# Shaping a Nanobody Against Cytochrome b-c1 Complex Subunit 7

The target is cytochrome b-c1 complex subunit 7 from Mesangiospermae: MASTFSKWLVDPKKNPLAAIHKKSLSARLRNYGLRYDDLHDPMYDLDVKEALNRLPREIVDARIQRLKRAMDLSMKHQYLPEDLQAMQTPFRSYLQEMLALVKRERAEREALGALPLYQRTIP

The starting nanobody, numbered sequentially along its chain, is: QLQLVETGGGLVKPGGSLRLSCVVSGFAVRALLKAWVRQAPGKELEWVSDITSDGEYIYYADSVKGRFTISTDNAKNTLYLQMSSLKPEDTAVYYCARLDLSPDEINLYWGQGTQVTVSS

The predicted pose of the binder on its target:
Amino acid sequence: MASTFSKWLVDPKKNPLAAIHKKSLSARLRNYGLRYDDLHDPMYDLDVKEALNRLPREIVDARIQRLKRAMDLSMKHQYLPEDLQAMQTPFRSYLQEMLALVKRERAEREALGALPLYQRTIP
Amino acid sequence: QLQLVETGGGLVKPGGSLRLSCVVSGFAVRALLKAWVRQAPGKELEWVSDITSDGEYIYYADSVKGRFTISTDNAKNTLYLQMSSLKPEDTAVYYCARLDLSPDEINLYWGQGTQVTVSS
């Protein structure tokens, strides 16, 4: 029940409330010049940490600068100027492709580390 | 409710040292970026140093490089700024700041500051 209903709630194609949530998140990200991918925390997700370590230095530096800008704006009780907010692309990904690769590689390592089926069942 | 409390400020002579601490009180919160920011009398806010949550990226303003060291103790949820070779131009109120982000929530926190005065 909760799992199926929850999937319905977050799918914008099936639930207009999910579209409203994404619009609200997009507005908050634009206010501070942030991207959705910026919100992943490498402290609590080792796949994210590995993915960030593999990305070009320029992309990682830009992420850090966006985080610093957001903090500065908040301390000043300001948002980005409206023309800059309009230029933001909060859902353009820079992390998801690398993250998927890291997760696939980890899954392959775990499968190779598991005992082969015939090894587990053959005396 | 989350609160940031800066401590360790005070009066020190030029060339002296201080260690600032920023302790988080309240509910446990993940921080993507932690920073020290200062404001000298009559001046705008100046970004002093920052550190990412995993400690992999550290930045220092040119005015403090080689003299200040930022560090974090994630187990104690505490951010530090070790200041050495202090100069009169380091006189300011020092604030700690945190960017706590999740997919559904953006929370930016800062404390009320601690005064550092470098004077003969």

All structures and binding effects here are predicted rather than measured.

## The CDR loops around target L39

Should the L32H, D50I mutant count as an upgrade or a downgrade from our first reference, the starting design? A predicted downgrade. Binder L32 originally rests against target L39 and D41, and binder D50 forms a salt bridge with target K68. The mutant cannot be placed reliably, perhaps because it gives up both a hydrophobic side chain and a charge pair.

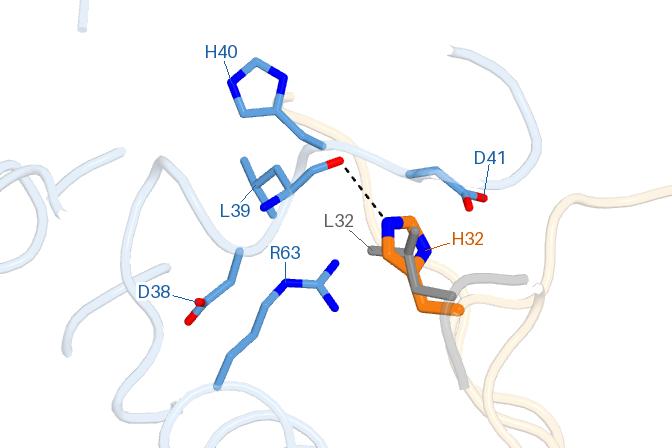
L32H near target L39 and D41, with the old side chain gray, the new one orange and target residues blue. Here and below, any dashes link polar atoms that lie close in one sampled model; a bond that most other predictions lack is treated as absent in the text.

Where does L101V land relative to the reference? Above it in the predictions, so it becomes the reference. Leucine and valine both touch target L39 from CDR3. The shorter, branched valine may fit more comfortably, but the contacts do not explain the gain.

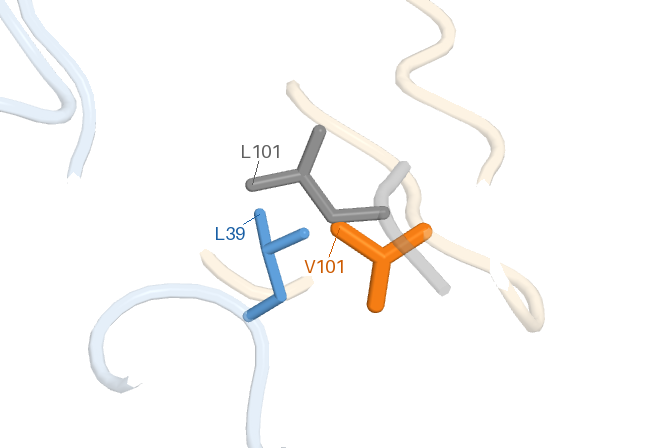
L101V beside target L39, with the old binder overlaid on the new pose.

Are L32I, K34R, V101L and P103V likely to make the binder stickier? No, we expect it to be less sticky. Isoleucine at CDR1 position 32 keeps target D41 and L67 but loses L39, while binder V103 gains target Y36, and binder position 34 still has no stable partner. The lost contact or the return to L101 could be responsible.

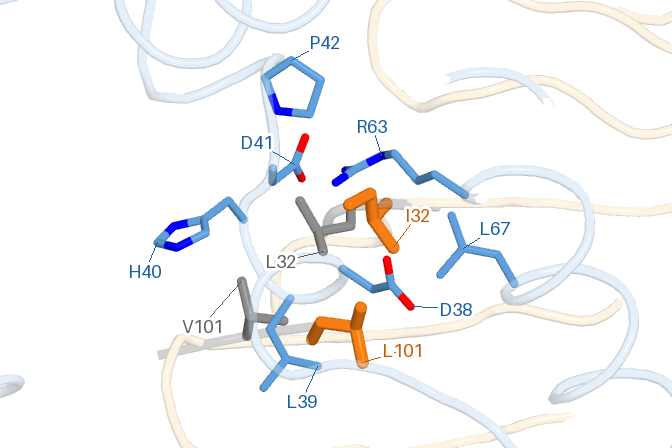
L32I and V101L near target L39, D41 and L67.

Is the effect of L108W on affinity positive, negative or null? Negative, as modelled. In CDR3, leucine touches target M71 and S74, and tryptophan adds target Y32 and A70. The pose shifts, however, and a backbone hydrogen bond to target R28 passes from binder D104 to I106. Accommodating the large ring may cost more than its contacts repay.

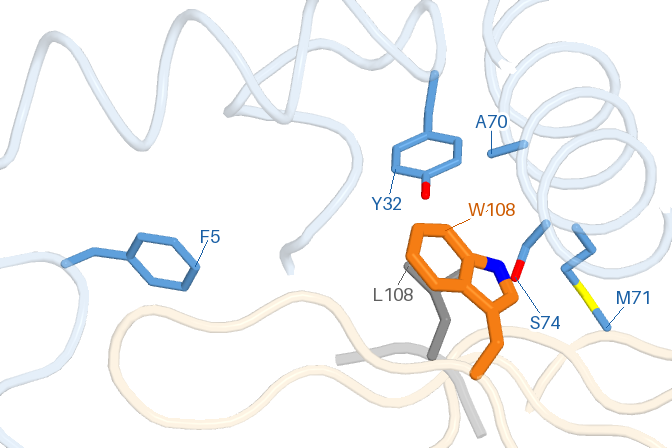
L108W among target Y32, A70, M71 and S74.

Would trading the reference for the V29I, D100S, V101L, N107G mutant improve our binder? No, it is a predicted setback. Of these positions, only 101 steadily touches the target, at L39 both before and after. The pose moves, and restoring the less favored leucine is a plausible cause, though the other swaps could alter loop shape.

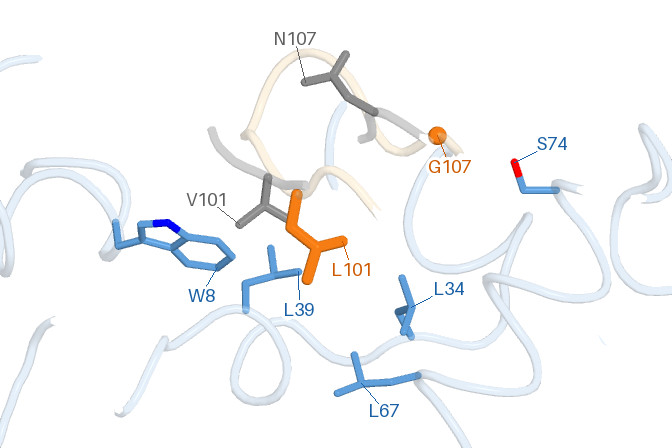
V101L and N107G with target L34, L39 and S74, the old binder overlaid on the new pose.

## CDR1 and its neighbors

Is the L32K, Y57F, Y59V, Y109H mutant a step down or up? A large predicted step down, with no dependable pose. In the reference, binder L32 meets target L39, D41 and L67, binder Y57 meets target V60 and I64, binder Y59 grazes target K68, and binder Y109 has no lasting contact. Placing a charged lysine against leucines may be costly, but we cannot separate the four swaps.

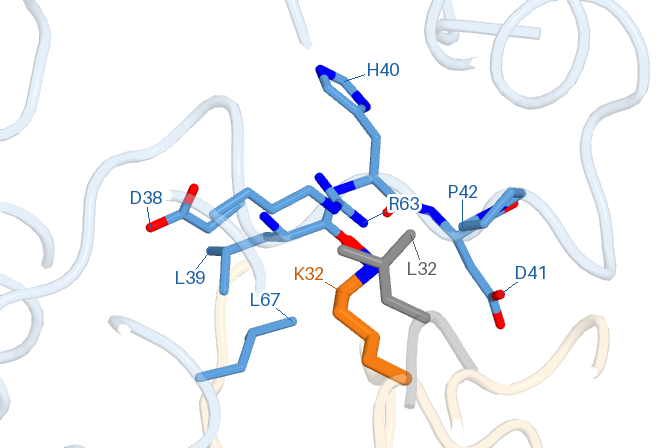
L32K near target L39, D41 and L67.

Where does the A31S, L32P mutant fall? Below the reference, by prediction. Binder S31 gains a backbone hydrogen bond to target D41, but proline keeps only target L67 among leucine's partners. The pose shifts and binder D54 leaves target P42, so the new bond may not make up for the lost packing.

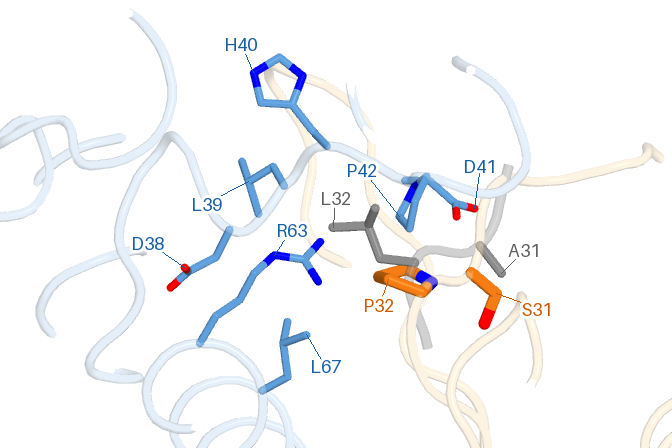
L32P and A31S near target L39, D41 and L67.

## CDR2, CDR3 and the target helices

Should E56D with L99F make the binder stickier? Yes, it is predicted to be far stickier, and it becomes the reference. CDR2 position 56 keeps its salt bridge to target K49. In CDR3, L99 touched target L67 and M71, whereas F99 lies against target A70, M71 and S74. As the pose adjusts, binder A35 reaches target M71 and binder V101 reaches target L34. The flat ring may suit this largely nonpolar helix face, although the shorter acid could contribute.

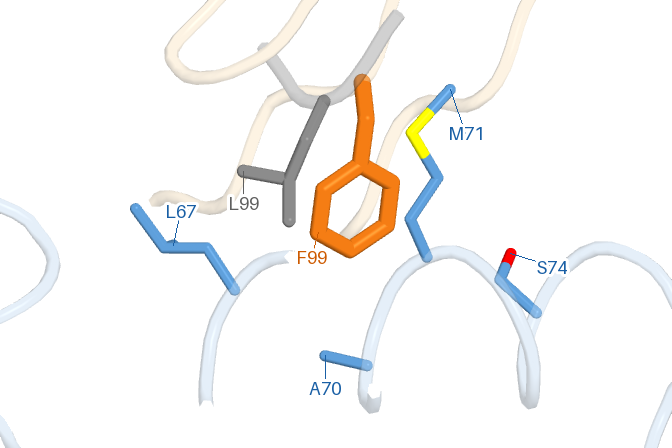
L99F beside target L67, A70, M71 and S74.

Do D54E, D56G, Y59Q and S102E have a positive, negative or null effect? Strongly negative for computed affinity. Binder positions 54 and 56 both lose their salt bridges to target K49, and E54 only brushes target P42 and M43. Binder Q59 trades packing against target K68 for a hydrogen bond to target Q65, while binder E102 finds no stable partner. The lost charge pairs are a likely cause, and simply keeping an acid at 54 does not preserve its bridge.

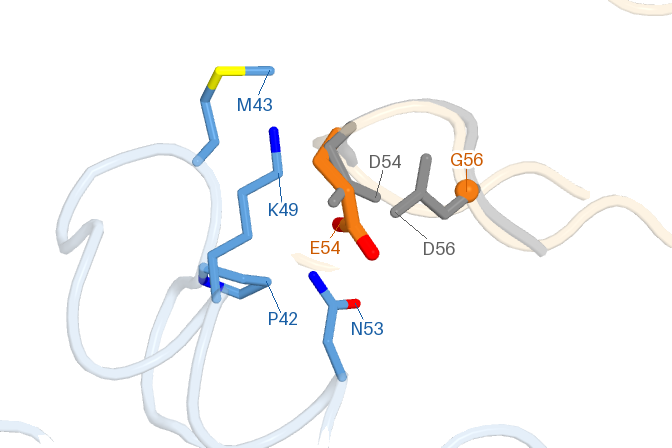
D54E and D56G near target P42, M43 and K49.

Would adopting V29G, T52S, P103V and I106F improve our binder? Yes, the predictions show an improvement, and all four enter the reference. Binder I106 touched target R28 and Y32; F106 spreads across target L25, R28, L29, Y32, L34 and L39, with a backbone hydrogen bond to R28. Binder positions 52 and 103 lose their contacts, and 29 still has none. Filling this leucine-rich patch is the likeliest explanation, though the swap is not tested alone.

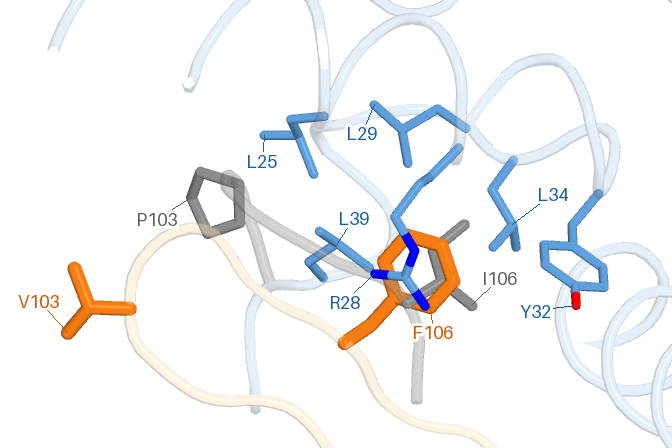
I106F and P103V with target L25, R28, L29 and Y32, the old binder overlaid on the new pose.

Should we consider the S53T, Y59L, D104Q, L108F mutant a downgrade or an upgrade? A downgrade, as computed. Binder position 53 loses its hydrogen bond to target D41, and 104 loses its bond to target Y36. Binder F108 reaches only the partners leucine already had, and L59 merely skims the target. Polar contacts seem to be surrendered for little return.

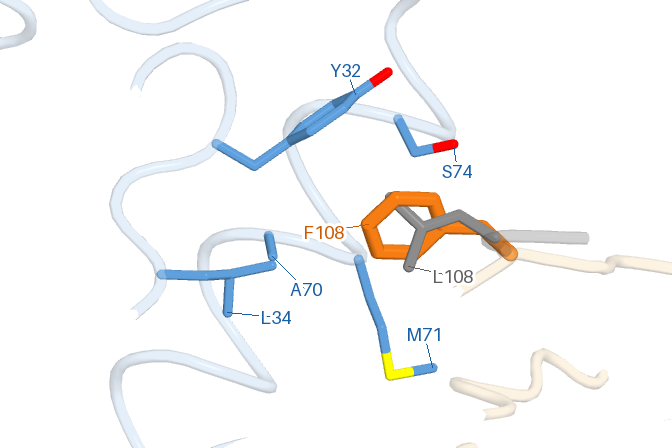
L108F among target Y32, A70, M71 and S74.

Where does the R30I, D50E, V101D, F106G mutant stand against the reference? Far below it in predicted binding, with no trustworthy pose. Glycine removes the ring from the leucine-rich patch, and aspartate puts a charge where valine met target L39. Both look costly, but binder R30's contact with target Y44 and binder D50's bridge to target K68 may also suffer.

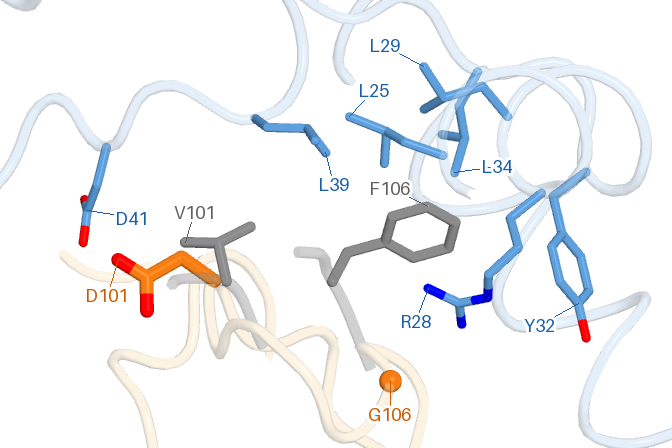
F106G and V101D overlaid on the earlier pose, near target L25, L29, L34 and L39.

Are S53F and F99W likely to tighten binding? No, it is predicted to be much weaker. Binder F53 touches target P42 and M43 but lacks serine's hydrogen bond to target D41. At binder position 99, tryptophan gains target S74 while losing target L39 and L67, which F99 reaches in the current reference. Either larger ring may be too bulky for its site.

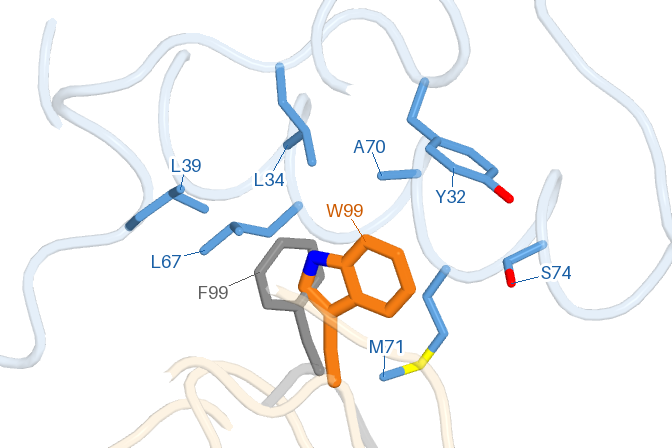
F99W among target L34, L39, L67 and M71.

Is the combined effect of R30L, L32F, S53I and R98T positive, negative or null? Sharply negative in the model, which settles on no convincing pose. Previously, binder R30 touched target Y44 and binder R98 grazed target M71. Isoleucine's side chain cannot hydrogen-bond to target D41 as serine's can, and phenylalanine may crowd the space by target L39 and L67, but the cause remains uncertain.

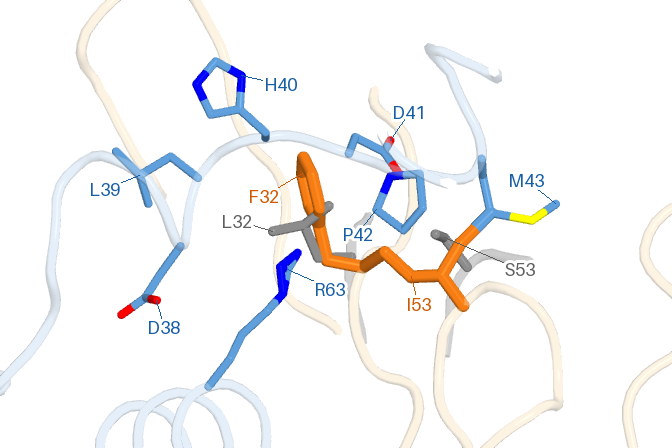
L32F and S53I near target L39, D41 and M43.

Would replacing the reference with the Y57F, D104E mutant help? No, it is a predicted lateral move, and the reference stays. Binder F57 still covers target V60 and I64, suggesting that the hydroxyl is dispensable. Binder E104 keeps the hydrogen bonds to target H21 and Y36 and adds packing against target V10 and H21, without evident benefit.

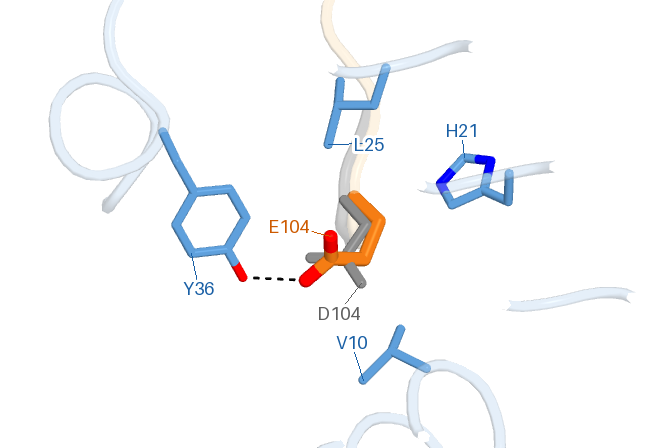
D104E near target V10, H21 and Y36.

Does the F99L, F106I mutant rate as an upgrade or a downgrade? A large predicted downgrade. Binder position 99 loses target L34, L39 and A70, and position 106 loses its packing against target L25, R28 and Y32. Because only these two residues revert, the phenylalanines evidently matter as a pair, though their separate shares are unknown.

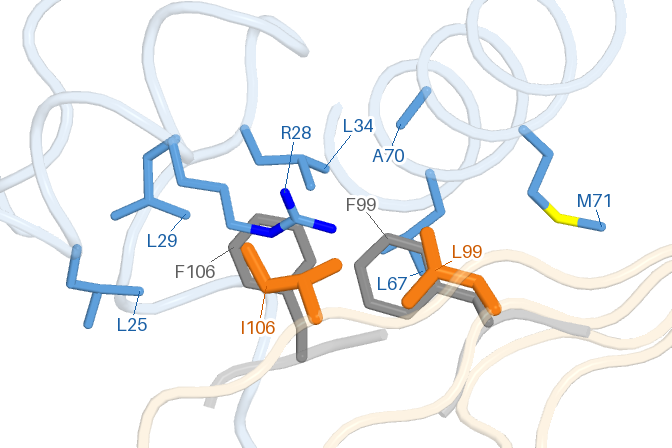
F106I and F99L with target L25, R28, L34, A70 and M71.

## The whole interface

The best design, predicted to bind far better than the start, carries V29G, T52S, E56D, L99F, L101V, P103V and I106F: QLQLVETGGGLVKPGGSLRLSCVVSGFAGRALLKAWVRQAPGKELEWVSDISSDGDYIYYADSVKGRFTISTDNAKNTLYLQMSSLKPEDTAVYYCARFDVSVDEFNLYWGQGTQVTVSS

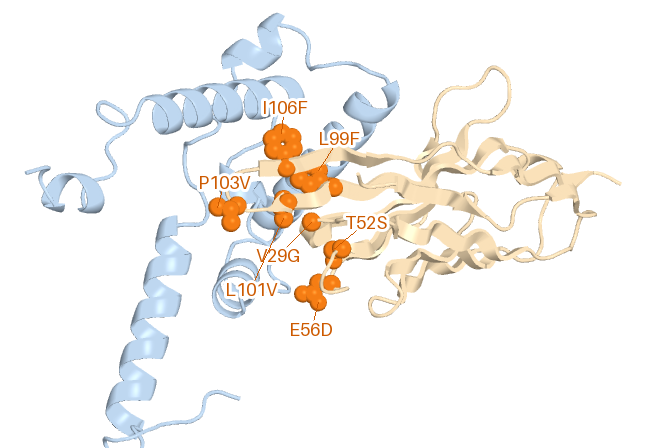
The final complex, with the target pale blue, the binder pale orange and side chains that differ from the start as orange spheres.

So what does this target want? The predictions favor a well-fitted hydrophobic CDR3: F99 against target L34, L39, L67, A70 and M71, F106 in the patch around target L25 and L29, a compact V101 on target L39, and leucine at 108. They also favor keeping binder L32 in CDR1. Binder L33, V37, W47 and W110 cover the target stretch from L67 to H77, though no mutant tests them.

Around that core, the favored designs keep acids at binder 54 and 56 for target K49, binder D50 for target K68, and a small hydrogen-bonding S53 for target D41. Tyrosine or phenylalanine appears acceptable at binder 57, as does either acid at 104.

The predictions argue against tryptophan at 108 and against shrinking both phenylalanines. Less directly, since these swaps come in groups, they discourage tryptophan at 99, charges at 32 or 101, and giving up CDR2's polar contacts. Side chains that fit the surface tend to fare better than ones that merely touch more of it.